A phenylalanine on one helix of the target, a bacterial phosphosugar isomerase, sits amid the contacts made by the third and fourth helices of a 73-residue minibinder. All structures and binding effects here come from computation, and none has been checked by experiment.

Target sequence: MLAQTEGYAHYDEMVSAFASFESVVRGAQQQVQADARHFAEAWKTEKVIYMMGSGPSFGAAHQESICILLEMQWINSASIHSGEYFHGPFEITETGTPFILLKSSGRTRPLDDRAIRFIERYQGKLQIIDVEKVGIDALHASVREYFCGLLHNCVLDVYNLALATARNHPLTTRRYMWKVEY

Starting binder, our first baseline: MTAEEFLEKVEELYKKKKKGKFKESDLKEILKELAEDDDISMEETLEVINLIFTYFNKKKTLSYFLYYLEKKH

The two are predicted to dock like this:
Amino acid sequence: MLAQTEGYAHYDEMVSAFASFESVVRGAQQQVQADARHFAEAWKTEKVIYMMGSGPSFGAAHQESICILLEMQWINSASIHSGEYFHGPFEITETGTPFILLKSSGRTRPLDDRAIRFIERYQGKLQIIDVEKVGIDALHASVREYFCGLLHNCVLDVYNLALATARNHPLTTRRYMWKVEY
Amino acid sequence: MTAEEFLEKVEELYKKKKKGKFKESDLKEILKELAEDDDISMEETLEVINLIFTYFNKKKTLSYFLYYLEKKH
Repeated sequence: MLAQTEGYAHYDEMVSAFASFESVVRGAQQQVQADARHFAEAWKTEKVIYMMGSGPSFGAAHQESICILLEMQWINSASIHSGEYFHGPFEITETGTPFILLKSSGRTRPLDDRAIRFIERYQGKLQIIDVEKVGIDALHASVREYFCGLLHNCVLDVYNLALATARNHPLTTRRYMWKVEY
Repeated sequence: MTAEEFLEKVEELYKKKKKGKFKESDLKEILKELAEDDDISMEETLEVINLIFTYFNKKKTLSYFLYYLEKKH
């Protein structure tokens, strides 16, 4: 494994992180219940939502964009890595442009901070989901940054259900998938 | 095995699930292979698990993966 030499030094912390992760998720999901409801009411009429994230959390941002927003909610979306935001995508930003940013913990967090400052300066509509605010620090410092994506994925479950409920558009809704030949 | 190859395996398993052909043993096998793979990085491992979390039961995924990690240890 590419990180096997480093990963061997932290193998026990890694196993411990997996062992405690269910408890971390439970706490985070409980903590964000009210915020998710407020998000859902404020965002239920949006026709486009851009997902952002960096490093380990970008996969969660991409999966949210493709699988939940496009496939399940029929909300237009694209995923933008925070480190690539300033290489073209930032041009879409104006008052009210809707972004959900999955704010990581670790080496790529400064990229998230830079994007946030620009979006806020130009009055984009911004929902931040910050793993450092929902309990990632319960995991050992040597391994916690690798779990950002998993925690974002789990926390997004709460936001996704709240949004689907506010839109009266259940997450199981489909018109083509598994119903027509393609 | 590469991360891309694992991700393809996860996508194929999801297709089986949607067709009603999913077996829980297939999920366990992917997680066992992932836990035992010597070539995949920690970062890549978590990327694959993130996709599994999206498609399958998160609690079971975590429980099975931890079992195989501890057994290897």

Each round changes binder residues in the baseline, the best design so far, and the residues they contact are the target's.

Q: What happens if Leu46 goes to Arg and Lys58 to Arg?

A: The design is far less likely to bind, by the model, and has no reliable placement. Baseline Leu46 nestles among the target's Phe18, Tyr146, Phe147 and Leu150, while Lys58 bonds to Asn153 and Asp157. Burying a charge in that hydrophobic cluster is the likelier problem.

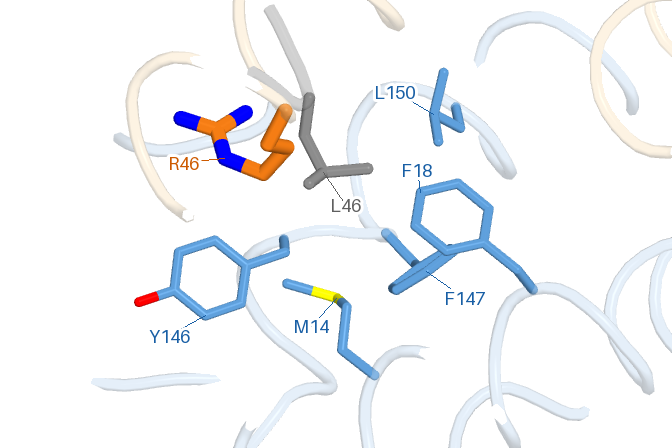
Leu46 to Arg near the target's Phe18, Tyr146 and Leu150, with the old side chain gray, the new orange and target residues blue. Dashes in these pictures mark polar contacts in a single prediction; the discussion ignores those that don't recur across predictions.

Q: What about Met42 to His with Leu46 to Ile?

A: The pair is predicted to be severely damaging. His42 hydrogen-bonds to the target's Gly7 backbone but gives up Tyr146, and Ile46 trades Phe18 for Met14. Binder Leu69 also loses Phe18. One polar bond apparently cannot replace these aromatic contacts.

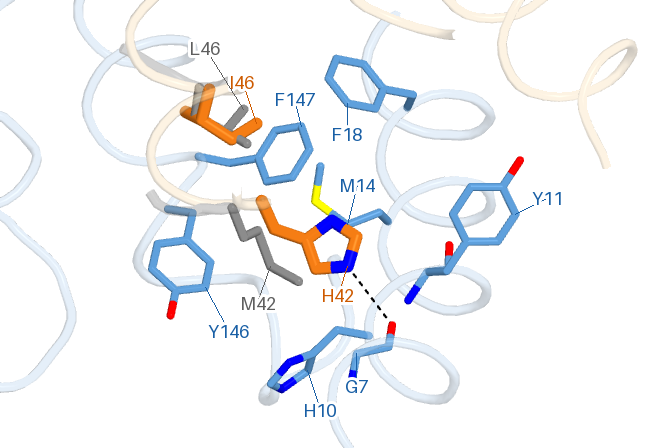
Met42 to His and Leu46 to Ile near the target's Gly7, Met14, Phe18 and Tyr146.

Q: How does Asp38 to Glu fare alongside Phe53 to Glu?

A: It is much inferior by the score, with no dependable pose. Loop residue Asp38 only grazes the target, whereas Phe53 covers Phe21, Leu150 and Cys154. A carboxylate probably suits that nonpolar surface poorly.

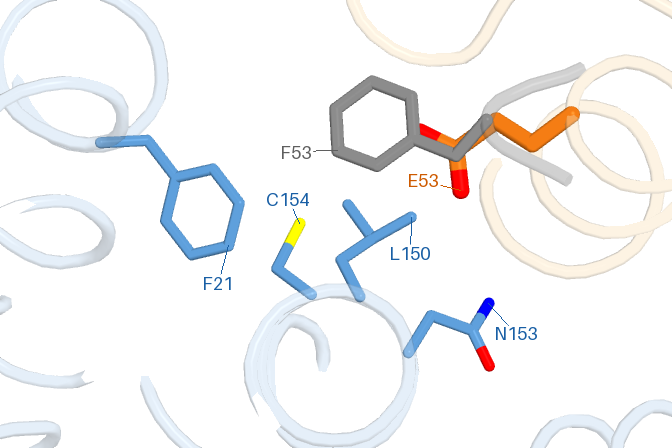
Phe53 to Glu beside the target's Phe21, Leu150 and Cys154.

Q: Suppose we change Lys18 to Arg and Leu46 to Ile?

A: Binding becomes less likely, by the model. Arg18, on the binder's first helix, still meets the target's Trp178, and Ile46 keeps leucine's partners while adding Met14. The contacts do not explain the decline, though isoleucine's branching may fit less well.

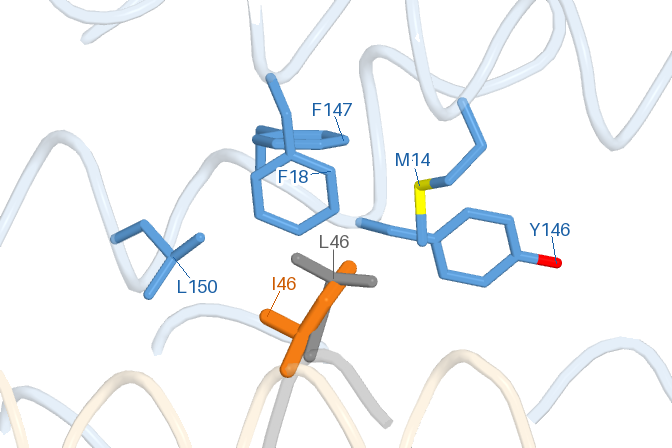
Leu46 to Ile among the target's Met14, Phe18, Tyr146, Phe147 and Leu150.

Q: What follows from Ile49 to Met and Ser63 to Arg?

A: The pair is predicted to be advantageous and becomes the baseline. Where Ser63 has no steady partner, Arg63 forms a salt bridge with the target's Glu22. Met49 keeps Leu150 but loses Phe18, and binder Asn50 and Thr54 lose hydrogen bonds to the target's Gln63. The bridge is a plausible, unisolated cause.

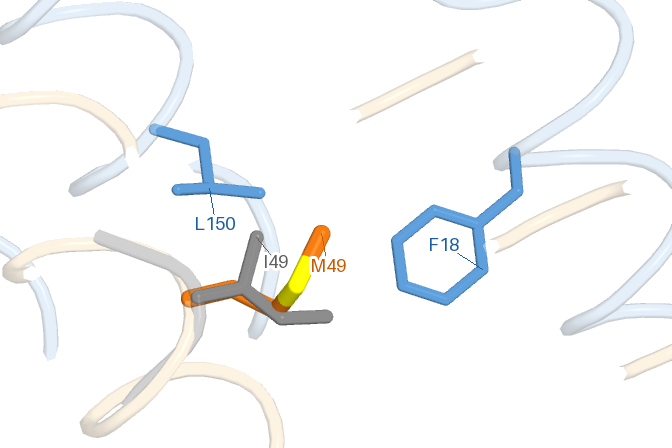
Ile49 to Met beside the target's Phe18 and Leu150.

Q: And Met49 to Leu with Leu66 to Asn?

A: These are predicted to be tolerated, without gain, so the baseline stays. Leu49 adds the target's Phe18 to its Leu150 contact. Asn66 gives up Ala19 but hydrogen-bonds to the Phe18 backbone, which may offset its polarity.

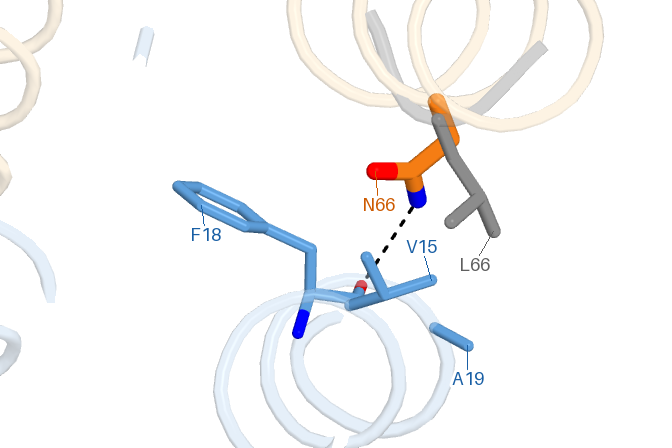
Leu66 to Asn near the target's Val15, Phe18 and Ala19.

Q: Where do Ile40 to Val and Leu62 to Met take us?

A: To a design that is inferior by the score. The shorter Val40, in a loop, only brushes the target's Met1, and Met62 keeps Phe18 and Phe21 but loses Glu22. Either loss could matter.

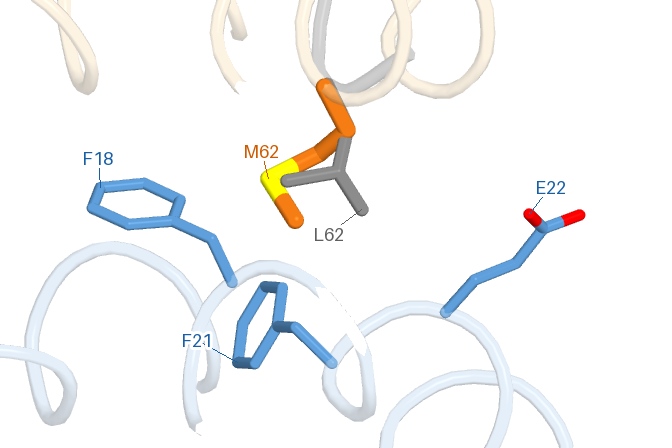
Leu62 to Met beside the target's Phe18, Phe21 and Glu22.

Q: What if Phe53 and Leu62 both change to Asp?

A: The predicted damage is severe, and no convincing complex emerges. The original side chains cover the target's Phe18, Phe21, Leu150 and Cys154. Aspartates would be costly to strip of water there, and Glu22 may repel Asp62.

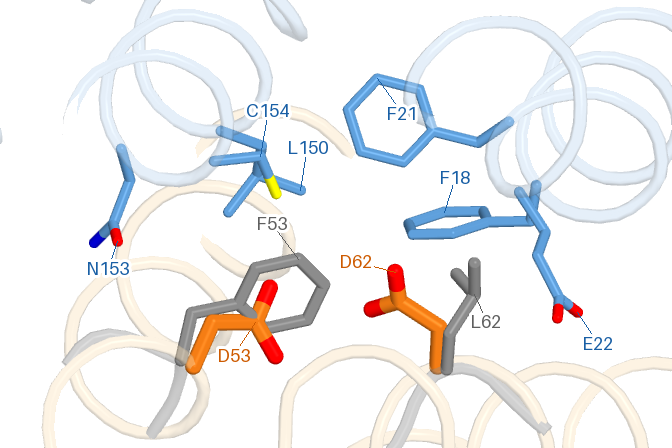
Phe53 to Asp and Leu62 to Asp, overlaid on the baseline pose near the target's Phe18, Phe21 and Leu150.

Q: How about Thr54 to Gln and Phe65 to Thr?

A: By the model, this design is less likely to bind. Gln54 keeps the hydrogen bond to the target's Asn153 but shifts from Cys67 to Gln63. Thr65 still touches Phe18, presumably covering less than an aromatic ring does.

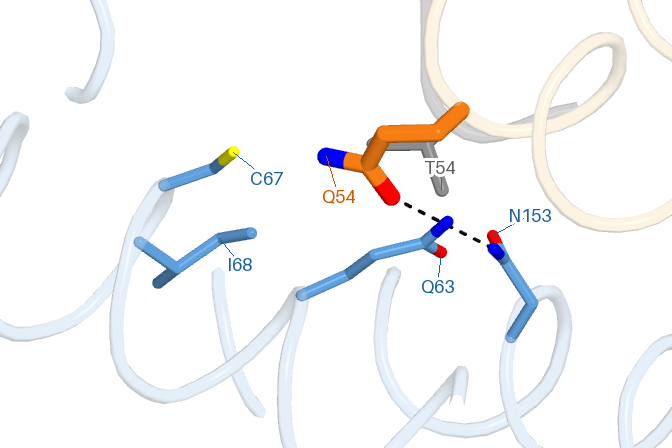
Thr54 to Gln near the target's Gln63, Cys67 and Asn153.

Q: What comes of Asn50 to His and Leu69 to Arg?

A: The score rates it far inferior. His50 keeps a hydrogen bond to the target's Asn153 and adds neighbors including Gly59 and Ala60. But Arg69 loses Met1, Phe18 and a backbone bond to Tyr11, and binder Met42 and Met49 shed hydrophobic contacts, suggesting a wider loosening.

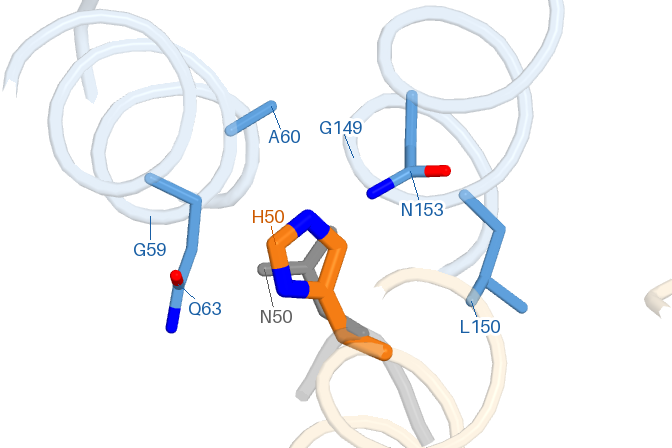
Asn50 to His among the target's Gly59, Ala60, Leu150 and Asn153.

Q: And if Asn50 to His comes with Glu70 to Ala?

A: This too is predicted to be damaging, though less so. His50 again reaches the target's Gly59 and Ala60, and Ala70 swaps a glancing Val15 contact for a backbone bond to Tyr11. Binder Thr54 loses Cys67. Histidine may fit awkwardly, and the milder decline hints that Arg69 carries its own cost.

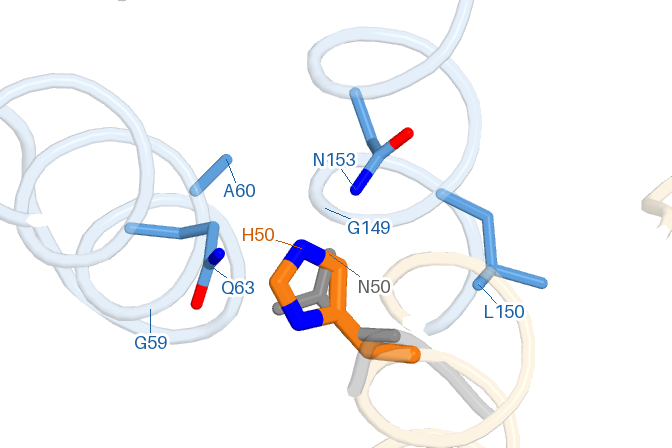
Asn50 to His near the target's Gly59, Ala60 and Asn153.

Q: What do Leu62 to Arg and Leu69 to Phe do?

A: They make binding less likely, by the model. Arg62 gains a salt bridge to the target's Glu22 and a bond to the Phe18 backbone, but puts charge beside two aromatic rings. Phe69 leaves Phe18 and lies against Tyr11, Met14 and Val15. The new bonds apparently fail to compensate.

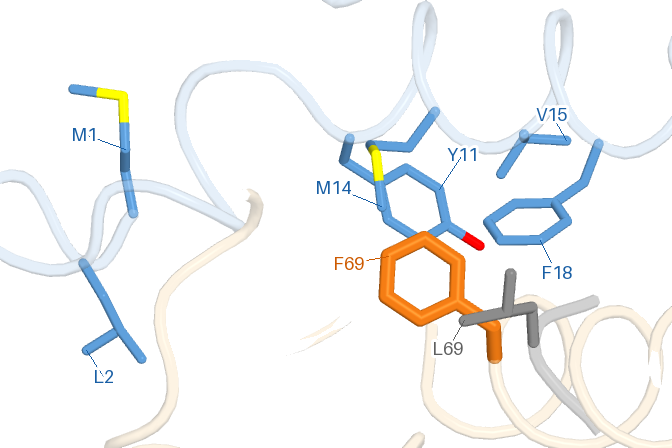
Leu69 to Phe near the target's Tyr11, Met14, Val15 and Phe18.

Q: What about Asn50 to Leu with Leu66 to Val?

A: The design is superior by the score and becomes the baseline. Leu50 exchanges hydrogen bonds to the target's Asn153 for close contact with Gly59, Leu150 and Asn153, while binder Lys58 gains a bond to the Asn153 backbone. Val66 keeps Phe18 and Ala19. A snug nonpolar fit at position 50 may be the benefit.

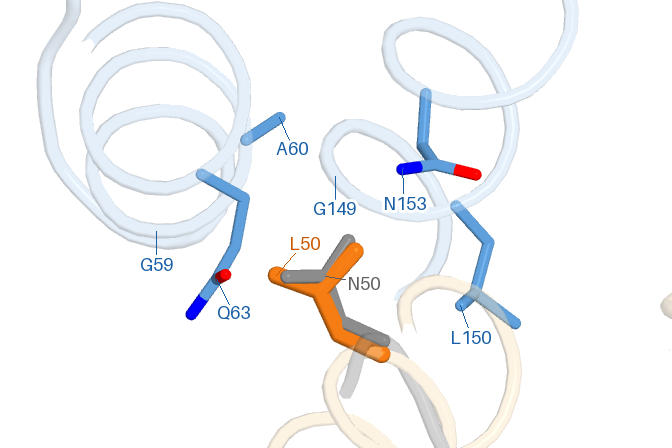
Asn50 to Leu beside the target's Gly59, Leu150 and Asn153.

Q: Suppose Leu50 goes to Met and Lys58 to Leu?

A: The prediction is that this is damaging. Met50 keeps leucine's partners and adds the target's Ala60. Leu58 moves to Glu22 and Val25, surrendering the Asn153 hydrogen bonds and Asp157 salt bridge, and binder Arg63 loses its bridge too. Those polar losses probably dominate.

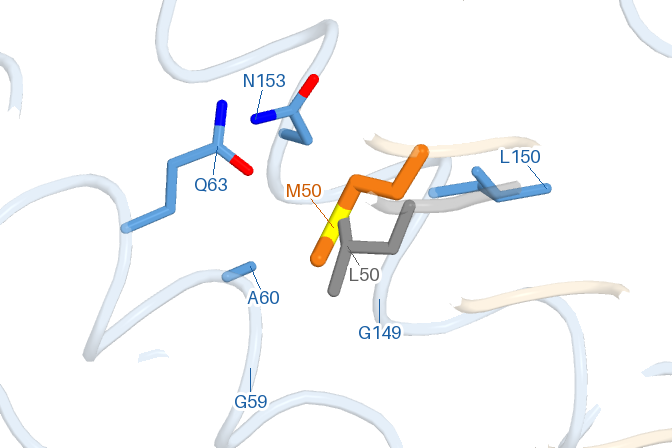
Leu50 to Met near the target's Gly59, Ala60, Leu150 and Asn153.

Q: How do Leu46 to Met and Met49 to Leu compare?

A: They come out about level by the score, and the baseline stands. Met46 keeps all of leucine's partners and adds the target's Met14, while Leu49 retains Phe18 and Leu150. These similar nonpolar side chains seem interchangeable here.

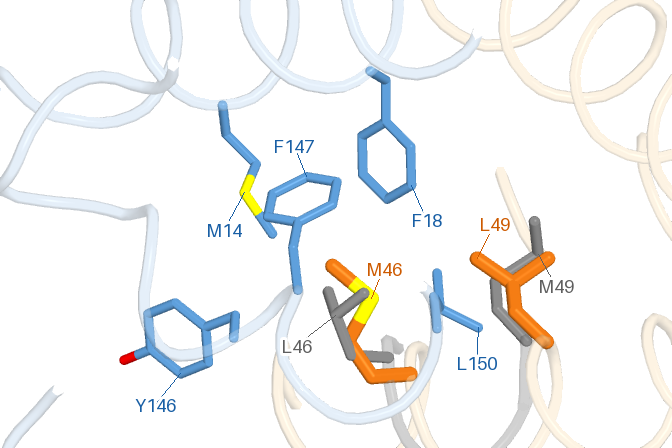
Leu46 to Met and Met49 to Leu near the target's Phe18, Tyr146 and Leu150.

Q: What happens with Phe53 to Ser and Lys59 to Asn?

A: The model finds binding less likely. Ser53 loses the target's Cys154 and scarcely reaches Leu150, from which binder Met49 and Leu50 also withdraw. Asn59 loses Glu22. The ring may support its neighbors' fit as well as its own.

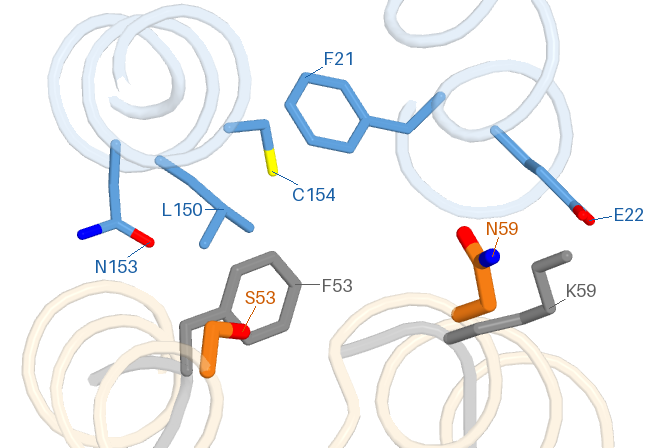
Phe53 to Ser and Lys59 to Asn near the target's Glu22, Leu150 and Cys154.

Q: And Met42 to Ile with Val66 to Leu?

A: The pair is predicted to be tolerated, leaving the baseline in place. Ile42 keeps the target's Met14, Val143 and Tyr146, and Leu66 keeps Phe18 and Ala19. Since restoring Leu66 makes little apparent difference, Leu50 is the likelier source of the earlier gain.

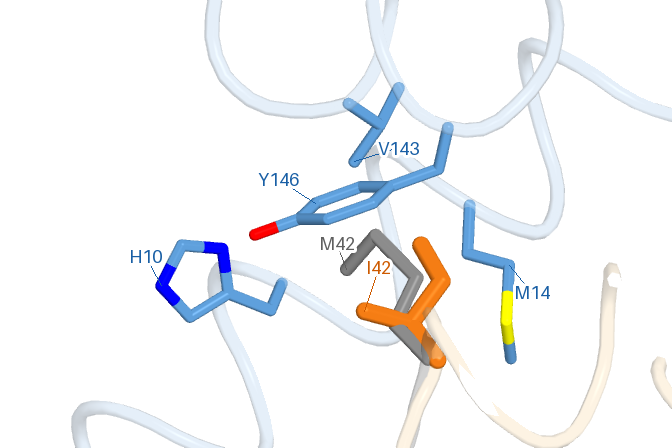
Met42 to Ile beside the target's Met14, Val143 and Tyr146.

The best design overall carries Ile49 to Met, Asn50 to Leu, Ser63 to Arg and Leu66 to Val. It has a confidently modeled interface and is far more likely to bind than the start, by the model.

Final sequence: MTAEEFLEKVEELYKKKKKGKFKESDLKEILKELAEDDDISMEETLEVMLLIFTYFNKKKTLRYFVYYLEKKH

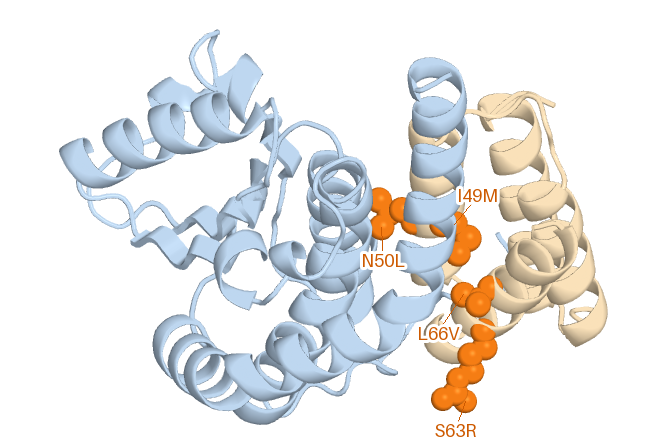
The final complex, target pale blue and binder pale orange, with side chains changed from the start as orange spheres.

What does this target want? With changes tested only in pairs, these are inferences, but the predictions favor a nonpolar face over its Phe18, Phe21, Tyr146, Phe147 and Leu150. On the binder's third helix, that means Met or Ile at 42, Leu or Met at 46 and 49, Leu at 50 and Phe at 53. On the fourth, it means Leu62, Phe65, Leu69 and Val or Leu at 66.

Charge is favored at the rim, where binder Lys58 meets the target's Asn153 and Asp157, and binder Arg63 meets Glu22. The predictions argue against charge at binder positions 46, 53, 62 and 69, histidine at 42 or 50, isoleucine at 46, and small polar replacements for the rings at 53 and 65.